# A Seventy-Residue Binder for an MBL Fold Metallo-Hydrolase

An exposed phenylalanine on a helix stands near the centre of this binding site, and much of the interface is arranged around it. The target is the MBL fold metallo-hydrolase from *Variovorax boronicumulans*, or possibly one domain of it. The binder is a minibinder of 70 residues. Structures and outcomes alike were computed, by modelling each complex and judging its interface; nothing was measured.

Target sequence: MAALQVIPGHGGVFGDVERALLTARKRLAGLERDPEKHARHAMKVLMKFKLLELHAVSHAEWDAWLAGTPYFELIRARFFAGVSLEALTSDLLAELVTVGAAQSDALGVRNA

Starting binder sequence: GRVILKAYLELDGKKMPQPFLVKKSEALNYFKSLGDEVEYYDDGKKITFEMKDPLLKLRFEIEIDDDDNQ

Predicted structure:
Amino acid sequence: MAALQVIPGHGGVFGDVERALLTARKRLAGLERDPEKHARHAMKVLMKFKLLELHAVSHAEWDAWLAGTPYFELIRARFFAGVSLEALTSDLLAELVTVGAAQSDALGVRNA
Amino acid sequence: GRVILKAYLELDGKKMPQPFLVKKSEALNYFKSLGDEVEYYDDGKKITFEMKDPLLKLRFEIEIDDDDNQ
Repeated sequence: MAALQVIPGHGGVFGDVERALLTARKRLAGLERDPEKHARHAMKVLMKFKLLELHAVSHAEWDAWLAGTPYFELIRARFFAGVSLEALTSDLLAELVTVGAAQSDALGVRNA
Repeated sequence: GRVILKAYLELDGKKMPQPFLVKKSEALNYFKSLGDEVEYYDDGKKITFEMKDPLLKLRFEIEIDDDDNQ
């Protein structure tokens, strides 16, 4: 009989390697887009607090507030050059709607 | 009631506070939903929330005040 160098059972060495690879993939994904992700998040937080204040608002007044609040253009210019403010904020509102933090219909925007 | 929540963005050249008049419970619940993304401090006169972002310094303050500010 040949001598056996068998690692009985599973886990241990194999589990540690799998976890390390999974951790490395998560770290690489987290390093990408981090500044832009934080900038989008900050804008959404500001938008949410305005909806908490207003409860409901027409599209015209909502768009006017976004255009008249300097923070949004400052963030756009720094992190999203080449995207219009209107396109950026429309996309962010859609994200809020998707996660259930806002509603948007023909009458306007409302807190959810 | 409602409280004044002041947002401060520190990004080159602009630091004006942006006030929001919100229900305290709704604001606190939303900050709670942000979890580990915010740190907060309570000094007895105001509650401060800071976003954990070294590039964007976004800070919120709520004064501890029982007055109805309608």

The phenylalanine is the target's F49. In the starting model it met the binder's L5, F20, Y30, F31 and F60, a cluster of large hydrophobic side chains. The neighbouring target residues V45, L46 and L52 extended this greasy surface, and a second patch was formed by the target's Y71, L74, I75 and F79, where the binder's L9 and L11 lay. Charged and polar groups edged the site: the binder's D12 paired with the target's R78, its E37 hydrogen-bonded to H41, and its R2 reached the backbone of E53.

Each step below changed the best design so far, called the reference, and was compared with it. A change was carried forward only when the prediction favored it.

## K32Y

The first step replaced the lysine at position 32, on the binder's first helix, with tyrosine. Given K32Y, the model would expect binding that is about unaltered, so the starting design remained the reference. Neither side chain had a steady contact with the target. Swapping a charged residue for an aromatic one probably mattered little because position 32 lies outside the interface. Small contacts made by L9 and L55 of the binder were lost, without visible consequence.

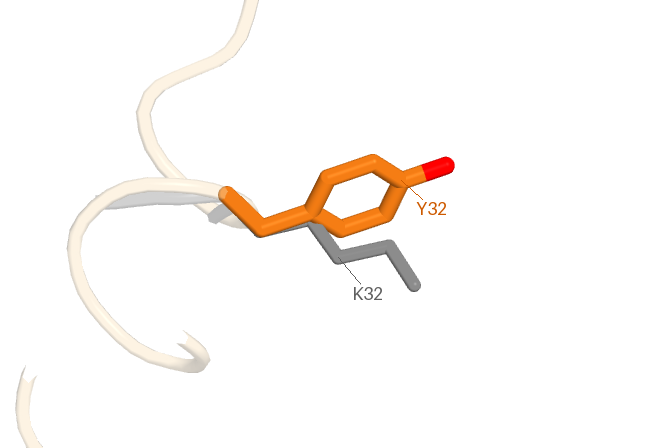
Close-up of K32Y, with the old side chain in gray and the new one in orange; no target residue (blue) is close enough to be drawn. In every panel, a dashed line is a polar contact in that particular model; the description keeps to bonds found in a majority of the models.

## L56Y

This step changed a loop leucine to tyrosine. L56Y was predicted to be roughly binding-neutral, and the reference stood. L56 had touched the target's A39 and F79. Y56 instead lay against H38 and A42, and its side chain hydrogen-bonded to the backbone of H38. The new polar contact may have offset the lost hydrophobic ones, since tyrosine can do both jobs.

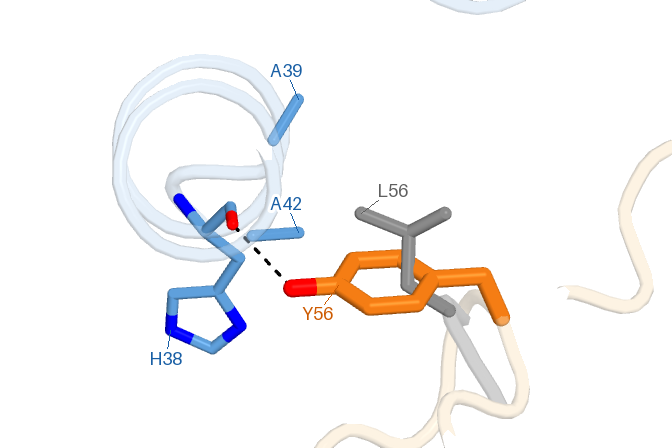
Close-up of L56Y beside H38, A39 and A42 of the target.

## Q18H

Position 18 lies on the binder's second strand, facing the target's Y71. In the Q18H variant, the binder's hold on the target was predicted to be stronger, and H18 was carried into the reference. Both the glutamine and the histidine rested against Y71, so the list of contacts hardly changed; only a contact between the binder's L55 and the target's P35 disappeared. One plausible reason is that histidine's aromatic ring suits a tyrosine neighbour better than glutamine's amide does.

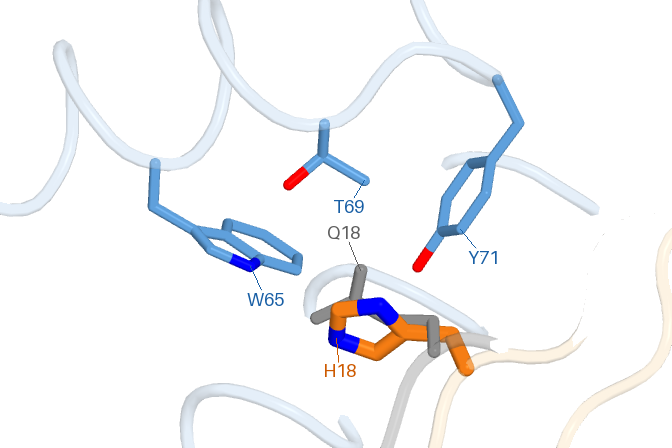
Close-up of Q18H beside W65, T69 and Y71 of the target.

## E26A

E26, on the first helix, lay against the target's L52. As a variant of the reference, E26A was predicted to be an equally effective binder of the target, and it was not adopted. The short alanine made only marginal contact with L52, while elsewhere the binder's A27 gained a contact with F49 and its L58 one with V45. The glutamate's charge had no partner on the target here, which may be why losing it cost so little.

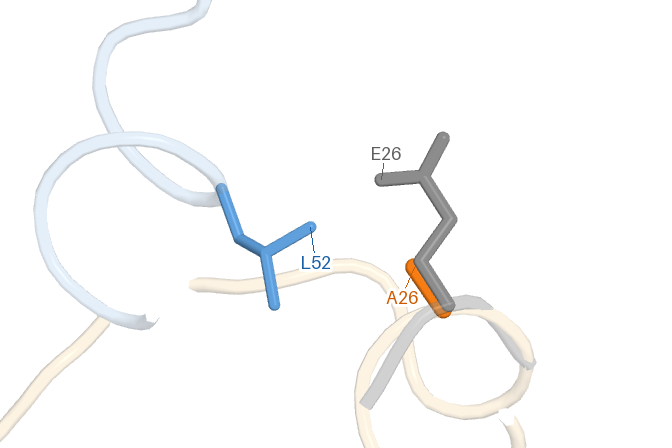
Close-up of E26A beside L52 of the target.

## M51P

This step put proline in place of methionine on the fourth strand. Given M51P, the model would expect binding that is greatly diminished, and the reference kept its methionine. M51 had touched the target's H41 and V45. P51 touched H38 instead, and the whole binder shifted on its target. Contacts from the binder's P54, L55 and L56 went too, including a backbone hydrogen bond from L56 to H38. Proline is rigid and sits poorly within strands, so the damage probably reached beyond one side chain.

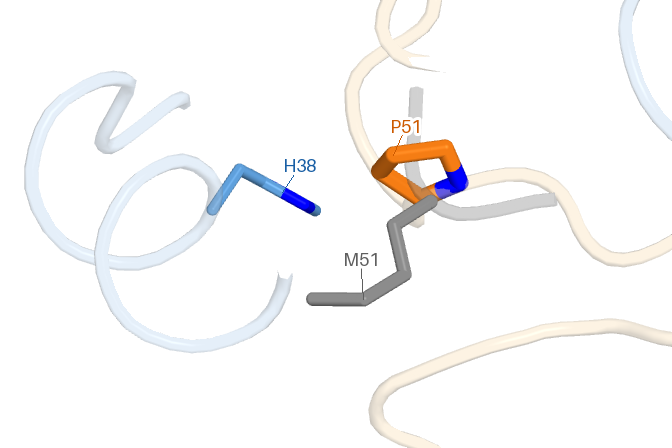
Close-up of M51P beside H38 of the target, with the old binder laid onto the new pose.

## F60G

F60, on the fifth strand, was cut back to glycine. F60G was predicted to be a large loss for binding, and F60 stayed in the reference. The phenylalanine had filled a space against the target's V45, L46 and F49; glycine, with no side chain, touched nothing steadily. The pose shifted, and the binder's D53 lost a salt bridge with the target's R33. The likeliest reason is the loss of a large hydrophobic group from the middle of a hydrophobic surface.

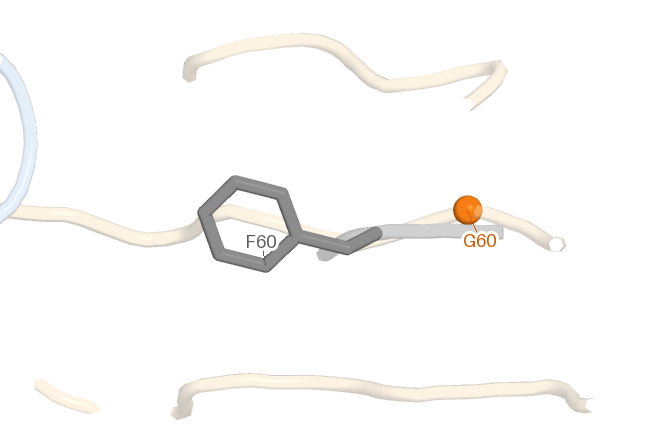
Close-up of F60G, with the old binder laid onto the new pose; no target residue is close enough to be drawn.

## L11T

L11, on the first strand, looked equally well buried, lying against the target's L74, R78 and F79. In the L11T variant, however, the binder's hold on the target was predicted to be about unchanged, and the reference kept leucine. The smaller, more polar T11 only grazed R78. M51 of the binder also lost its contacts with H41 and V45, and D53 its salt bridge with R33, while H18 gained a contact with T69. These contacts do not explain why the change was tolerated.

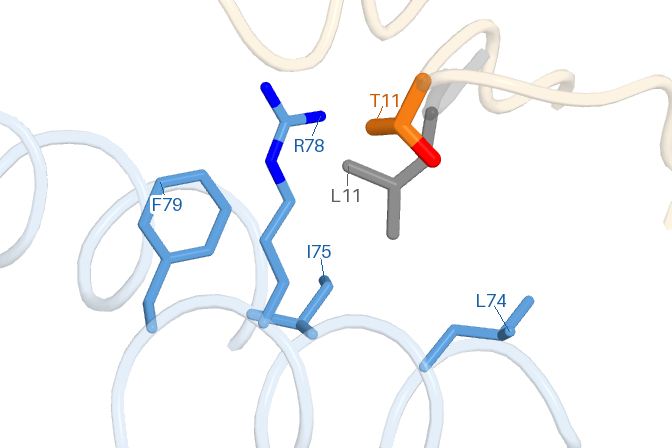
Close-up of L11T beside L74, I75, R78 and F79 of the target.

## L9Q

L9 sits on the same strand, facing the target's Y71 and I75. As a variant of the reference, L9Q was predicted to be a far weaker binder of the target, and it was dropped. Q9 still touched Y71 and gained L46, but lost I75. Contacts from the binder's L11 to F79, H18 to Y71 and M51 to H41 also vanished. Placing a polar amide among hydrophobic neighbours probably carried a cost that the new contact did not repay.

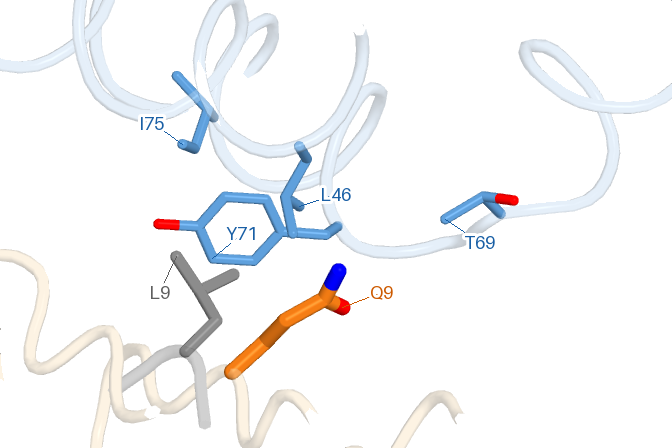
Close-up of L9Q beside L46, T69, Y71 and I75 of the target.

## E26L

Position 26 was tried again, this time with leucine. Given E26L, the model would expect binding that is greatly diminished, so E26 was retained. This is puzzling at first sight, because L26 still lay against the target's L52, a hydrophobic partner. The losses were elsewhere: M16 of the binder left L74, and L21 gave up its contact with E53 and its backbone hydrogen bond there. Since E26A had been tolerated, the missing charge alone is an unlikely cause; the contacts do not settle the matter.

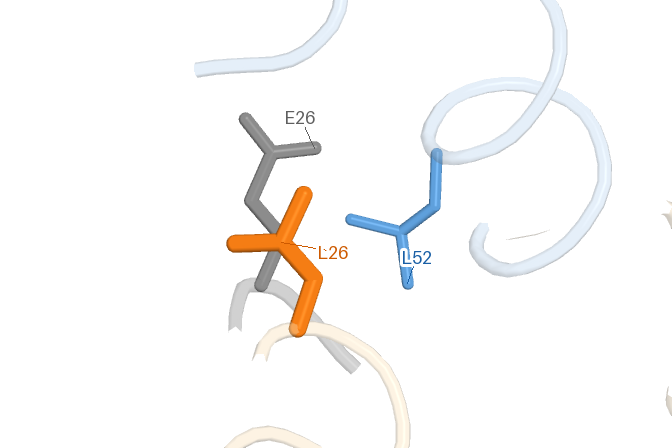
Close-up of E26L beside L52 of the target.

## L21N + L55V

Two changes came together here: L21N on the second strand and L55V in a loop. L21N + L55V was a predicted gain for binding, and both entered the reference. Position 21 kept its contact with the target's E53 and the hydrogen bond made there by the binder's own backbone. Position 55 kept its contact with F79. With the contacts preserved, they do not explain the gain, and the pair leaves open which change was responsible.

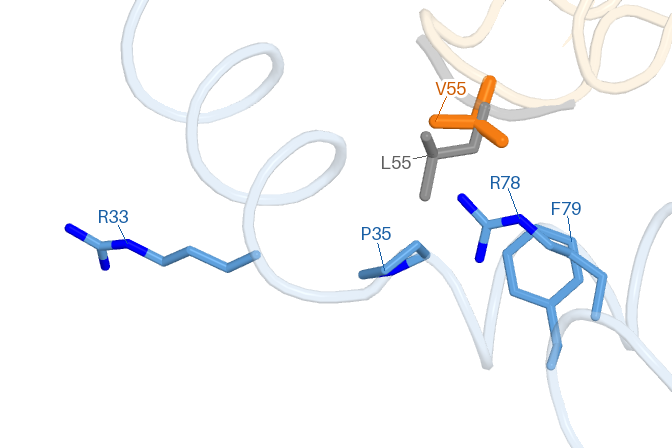
Close-up of L55V beside R33, P35, R78 and F79 of the target.

## A7R + D12E + H18Q + F60M

This step combined A7R on the first strand, D12E in a loop, H18Q on the second strand and F60M on the fifth. In the A7R + D12E + H18Q + F60M variant, the binder's hold on the target was predicted to be far weaker, and none was kept. R7 and M60 both touched the hydrophobic surface, M60 reaching V45, L46 and F49. But E12 lost the salt bridge that D12 had made with R78, and Q18 lost both its contact with Y71 and its backbone hydrogen bond there. Losing a charge pair may have contributed, though no single change can be blamed.

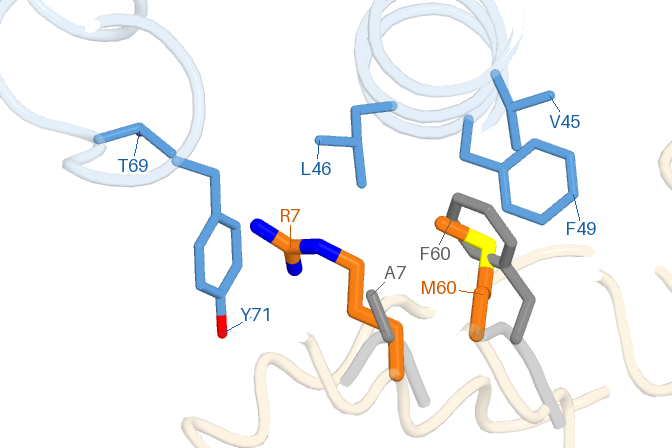
Close-up of F60M and A7R beside V45, L46, F49, T69 and Y71 of the target, with the old binder laid onto the new pose.

## P17I + F31L + E50I + L56M

Four changes were made at once: P17I on the second strand, F31L on the first helix, E50I on the fourth strand and L56M in a loop. As a variant of the reference, P17I + F31L + E50I + L56M was predicted to be a stronger binder of the target, and all four were carried forward. L31 kept the contact with F49, and position 50 touched nothing before or after. I17 lost a backbone hydrogen bond to Y71, and M56 kept only I75 of its former partners. K14 gained a contact with L74, but the contacts as a whole do not account for the gain.

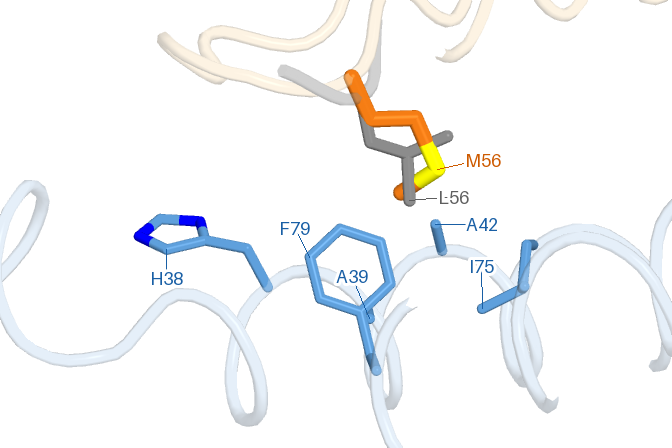
Close-up of L56M beside H38, A39, A42, I75 and F79 of the target.

## R2N

R2, near the start of the first strand, had used its side chain to hydrogen-bond to the backbone of the target's E53. Given R2N, the model would expect binding that is about unaltered, and arginine stayed in the reference. The shorter N2 made no steady contact. The lost hydrogen bond therefore seems to have been worth little, perhaps because it lay at the edge of the site.

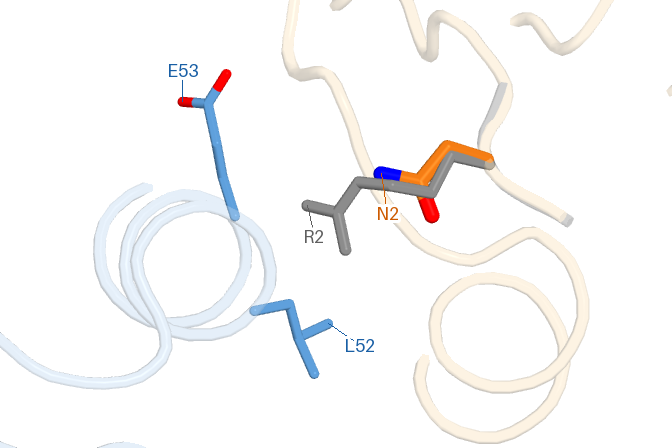
Close-up of R2N beside L52 and E53 of the target.

## F20Y

F20, on the second strand, lay against the target's F49, K50 and W65. F20Y was predicted to be nearly binding-neutral, and the reference was unchanged. Y20 kept F49 and K50, lost W65, and gained hydrogen bonds to Y71 and to the backbone of L46. Tyrosine retains the aromatic ring and adds a hydroxyl group, so the new polar contacts may simply have balanced the lost one.

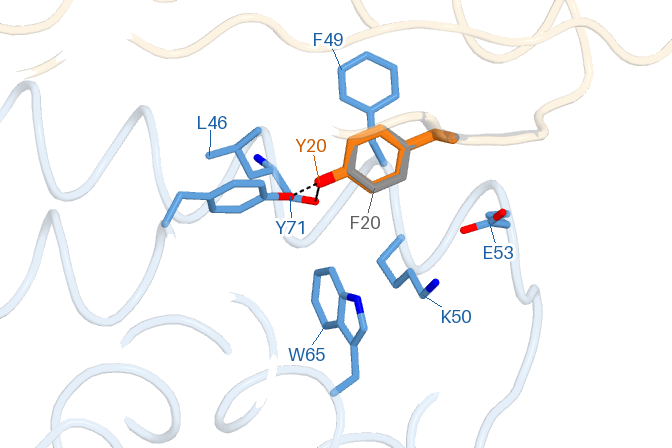
Close-up of F20Y beside L46, F49, K50, E53, W65 and Y71 of the target, with the old binder laid onto the new pose.

## N21I

The asparagine adopted earlier at position 21 was now changed to isoleucine. In the N21I variant, the binder's hold on the target was predicted to be about unchanged, and N21 remained. I21 barely met E53 and lost the backbone hydrogen bond, while M56 gained a backbone hydrogen bond to H38 and a contact with F79. Those gains may have compensated; polarity at position 21 does not appear critical.

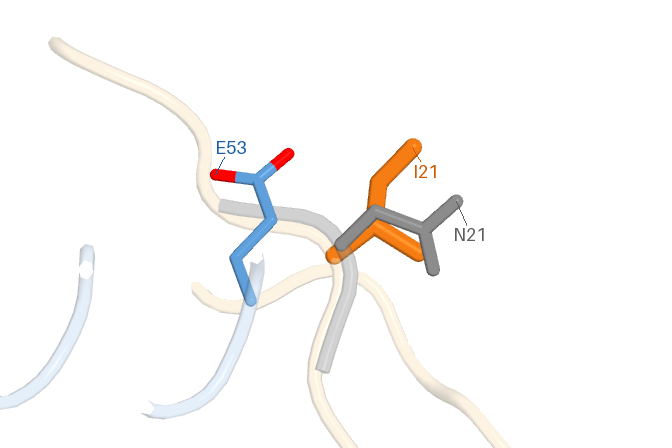
Close-up of N21I beside E53 of the target.

## L58G

L58, on the fifth strand, touched the target's A42. As a variant of the reference, L58G was predicted to be a stronger binder of the target, and G58 was adopted. Glycine made no steady contact itself, but the binder's A7 gained F49, and its L9 and H18 gained L46. H18 gave up Y71 in exchange, and contacts from M16 to P70 and N21 to E53 were lost. Removing the bulky side chain may have let neighbouring residues settle closer to the hydrophobic surface.

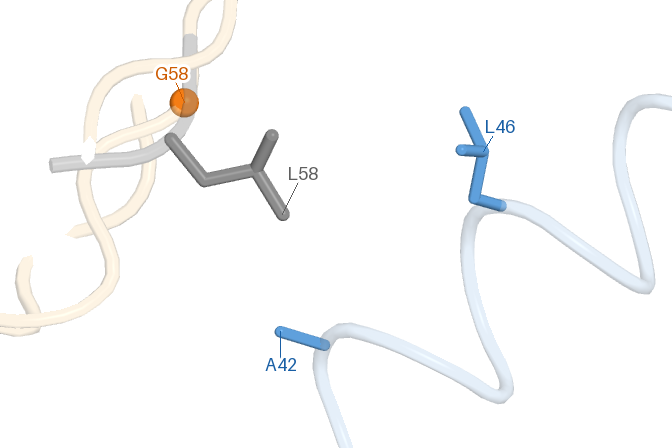
Close-up of L58G beside A42 and L46 of the target.

## M56T

Position 56 was revisited with threonine. Given M56T, the model would expect binding that is about unaltered, and methionine stayed in the reference. M56 had touched H38, A39, A42, I75 and F79; the smaller T56 kept A39, A42 and F79, and L34 of the binder gained V45. The surviving contacts may have been enough for this loop position.

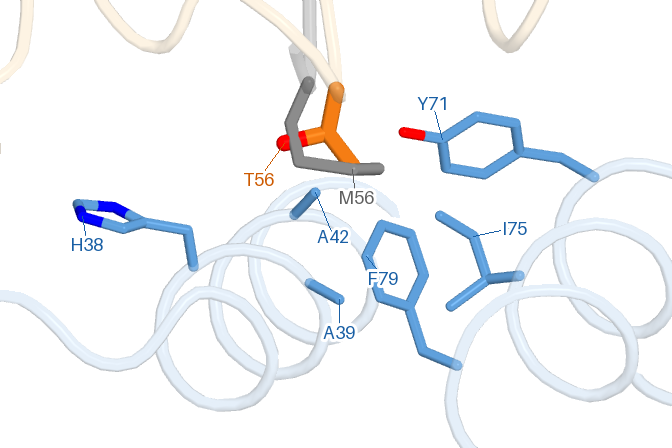
Close-up of M56T beside H38, A39, A42, Y71, I75 and F79 of the target.

## D53W

D53, in a loop, hydrogen-bonded to the target's H38. D53W was predicted to be a large loss for binding, and aspartate was kept. W53 still hydrogen-bonded to H38 and even added A42, while A7 lost F49 and F20 lost E53. Trading a small, negatively charged residue for a bulky aromatic one probably disturbed the fit, although the local contacts alone would not have foretold so large an effect.

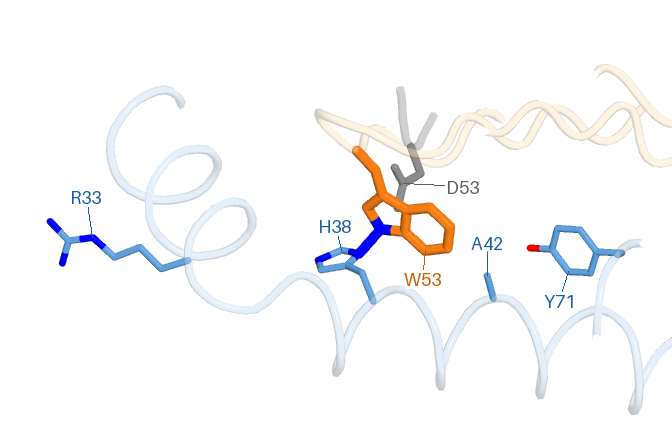
Close-up of D53W beside R33, H38, A42 and Y71 of the target.

## R2L + M16L + E26Y + P54R

This step joined R2L on the first strand, M16L on the second, E26Y on the first helix and P54R in a loop. In the R2L + M16L + E26Y + P54R variant, the binder's hold on the target was predicted to be far weaker, and the reference stood. L2 lost the hydrogen bond to E53, L16 kept Y71 but lost L74, and Y26 made only marginal contacts. P54 had touched R33; an arginine there brings like charges near each other, a possible contributor, but the four effects cannot be separated.

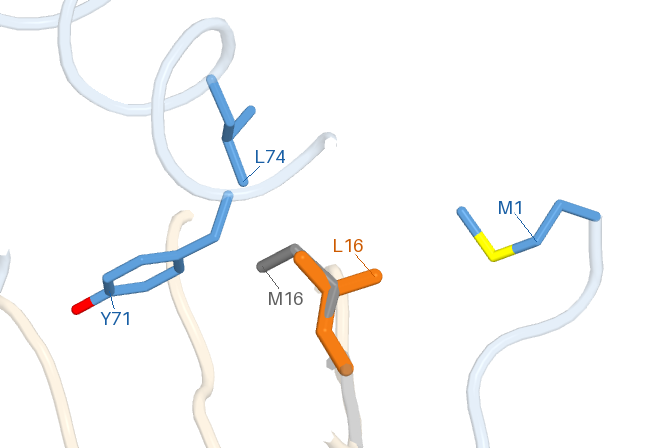
Close-up of M16L beside M1, Y71 and L74 of the target, with the old binder laid onto the new pose.

## The final design

The best design overall was the reference reached with L58G. It carries P17I, Q18H, L21N, F31L, E50I, L55V, L56M and L58G, and was predicted to bind far better than the starting design.

Final binder sequence: GRVILKAYLELDGKKMIHPFNVKKSEALNYLKSLGDEVEYYDDGKKITFIMKDPVMKGRFEIEIDDDDNQ

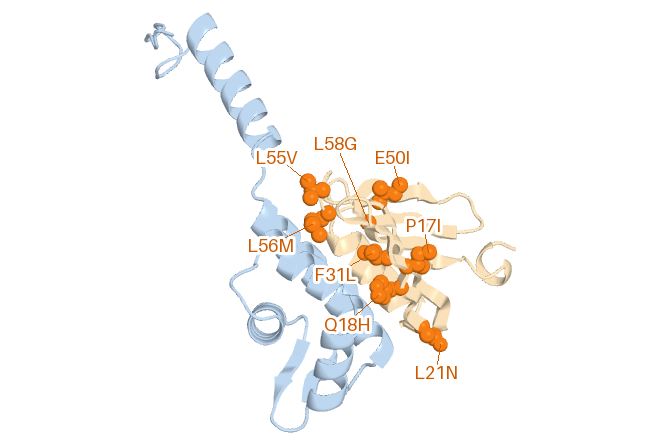
The whole final complex, with the target in pale blue, the binder in pale orange and the side chains that differ from the start as orange spheres.

## What this target wants from a binder

The predictions favor a hydrophobic core matched to the target's V45, L46, F49, Y71 and I75. Position 9 wants a hydrophobic side chain, since glutamine was costly. Position 60 needs bulk, since glycine was costly; whether methionine would serve is unclear, because it was tried only among other changes. Position 20 wants an aromatic ring, with or without a hydroxyl. L5 and Y30 also meet F49 but were never tested.

Buried contact is not a sure guide. L11 could become threonine, and position 58 was better as glycine than as leucine. Position 56 accepted leucine, tyrosine and threonine with similar results, and methionine came in with a favorable group.

Around the rim, the predictions favor keeping the small acidic residue at position 53, near the target's H38 and R33, and avoiding tryptophan there. D12 pairs with the target's R78 and is sensibly kept, though its replacement was tested only in a group. Histidine was preferred to glutamine at position 18. At position 26, glutamate or alanine is suitable and leucine is not; tyrosine is doubtful. The hydrogen bond from R2 appears dispensable, and position 21 accepts asparagine or isoleucine. Proline at position 51 is best avoided.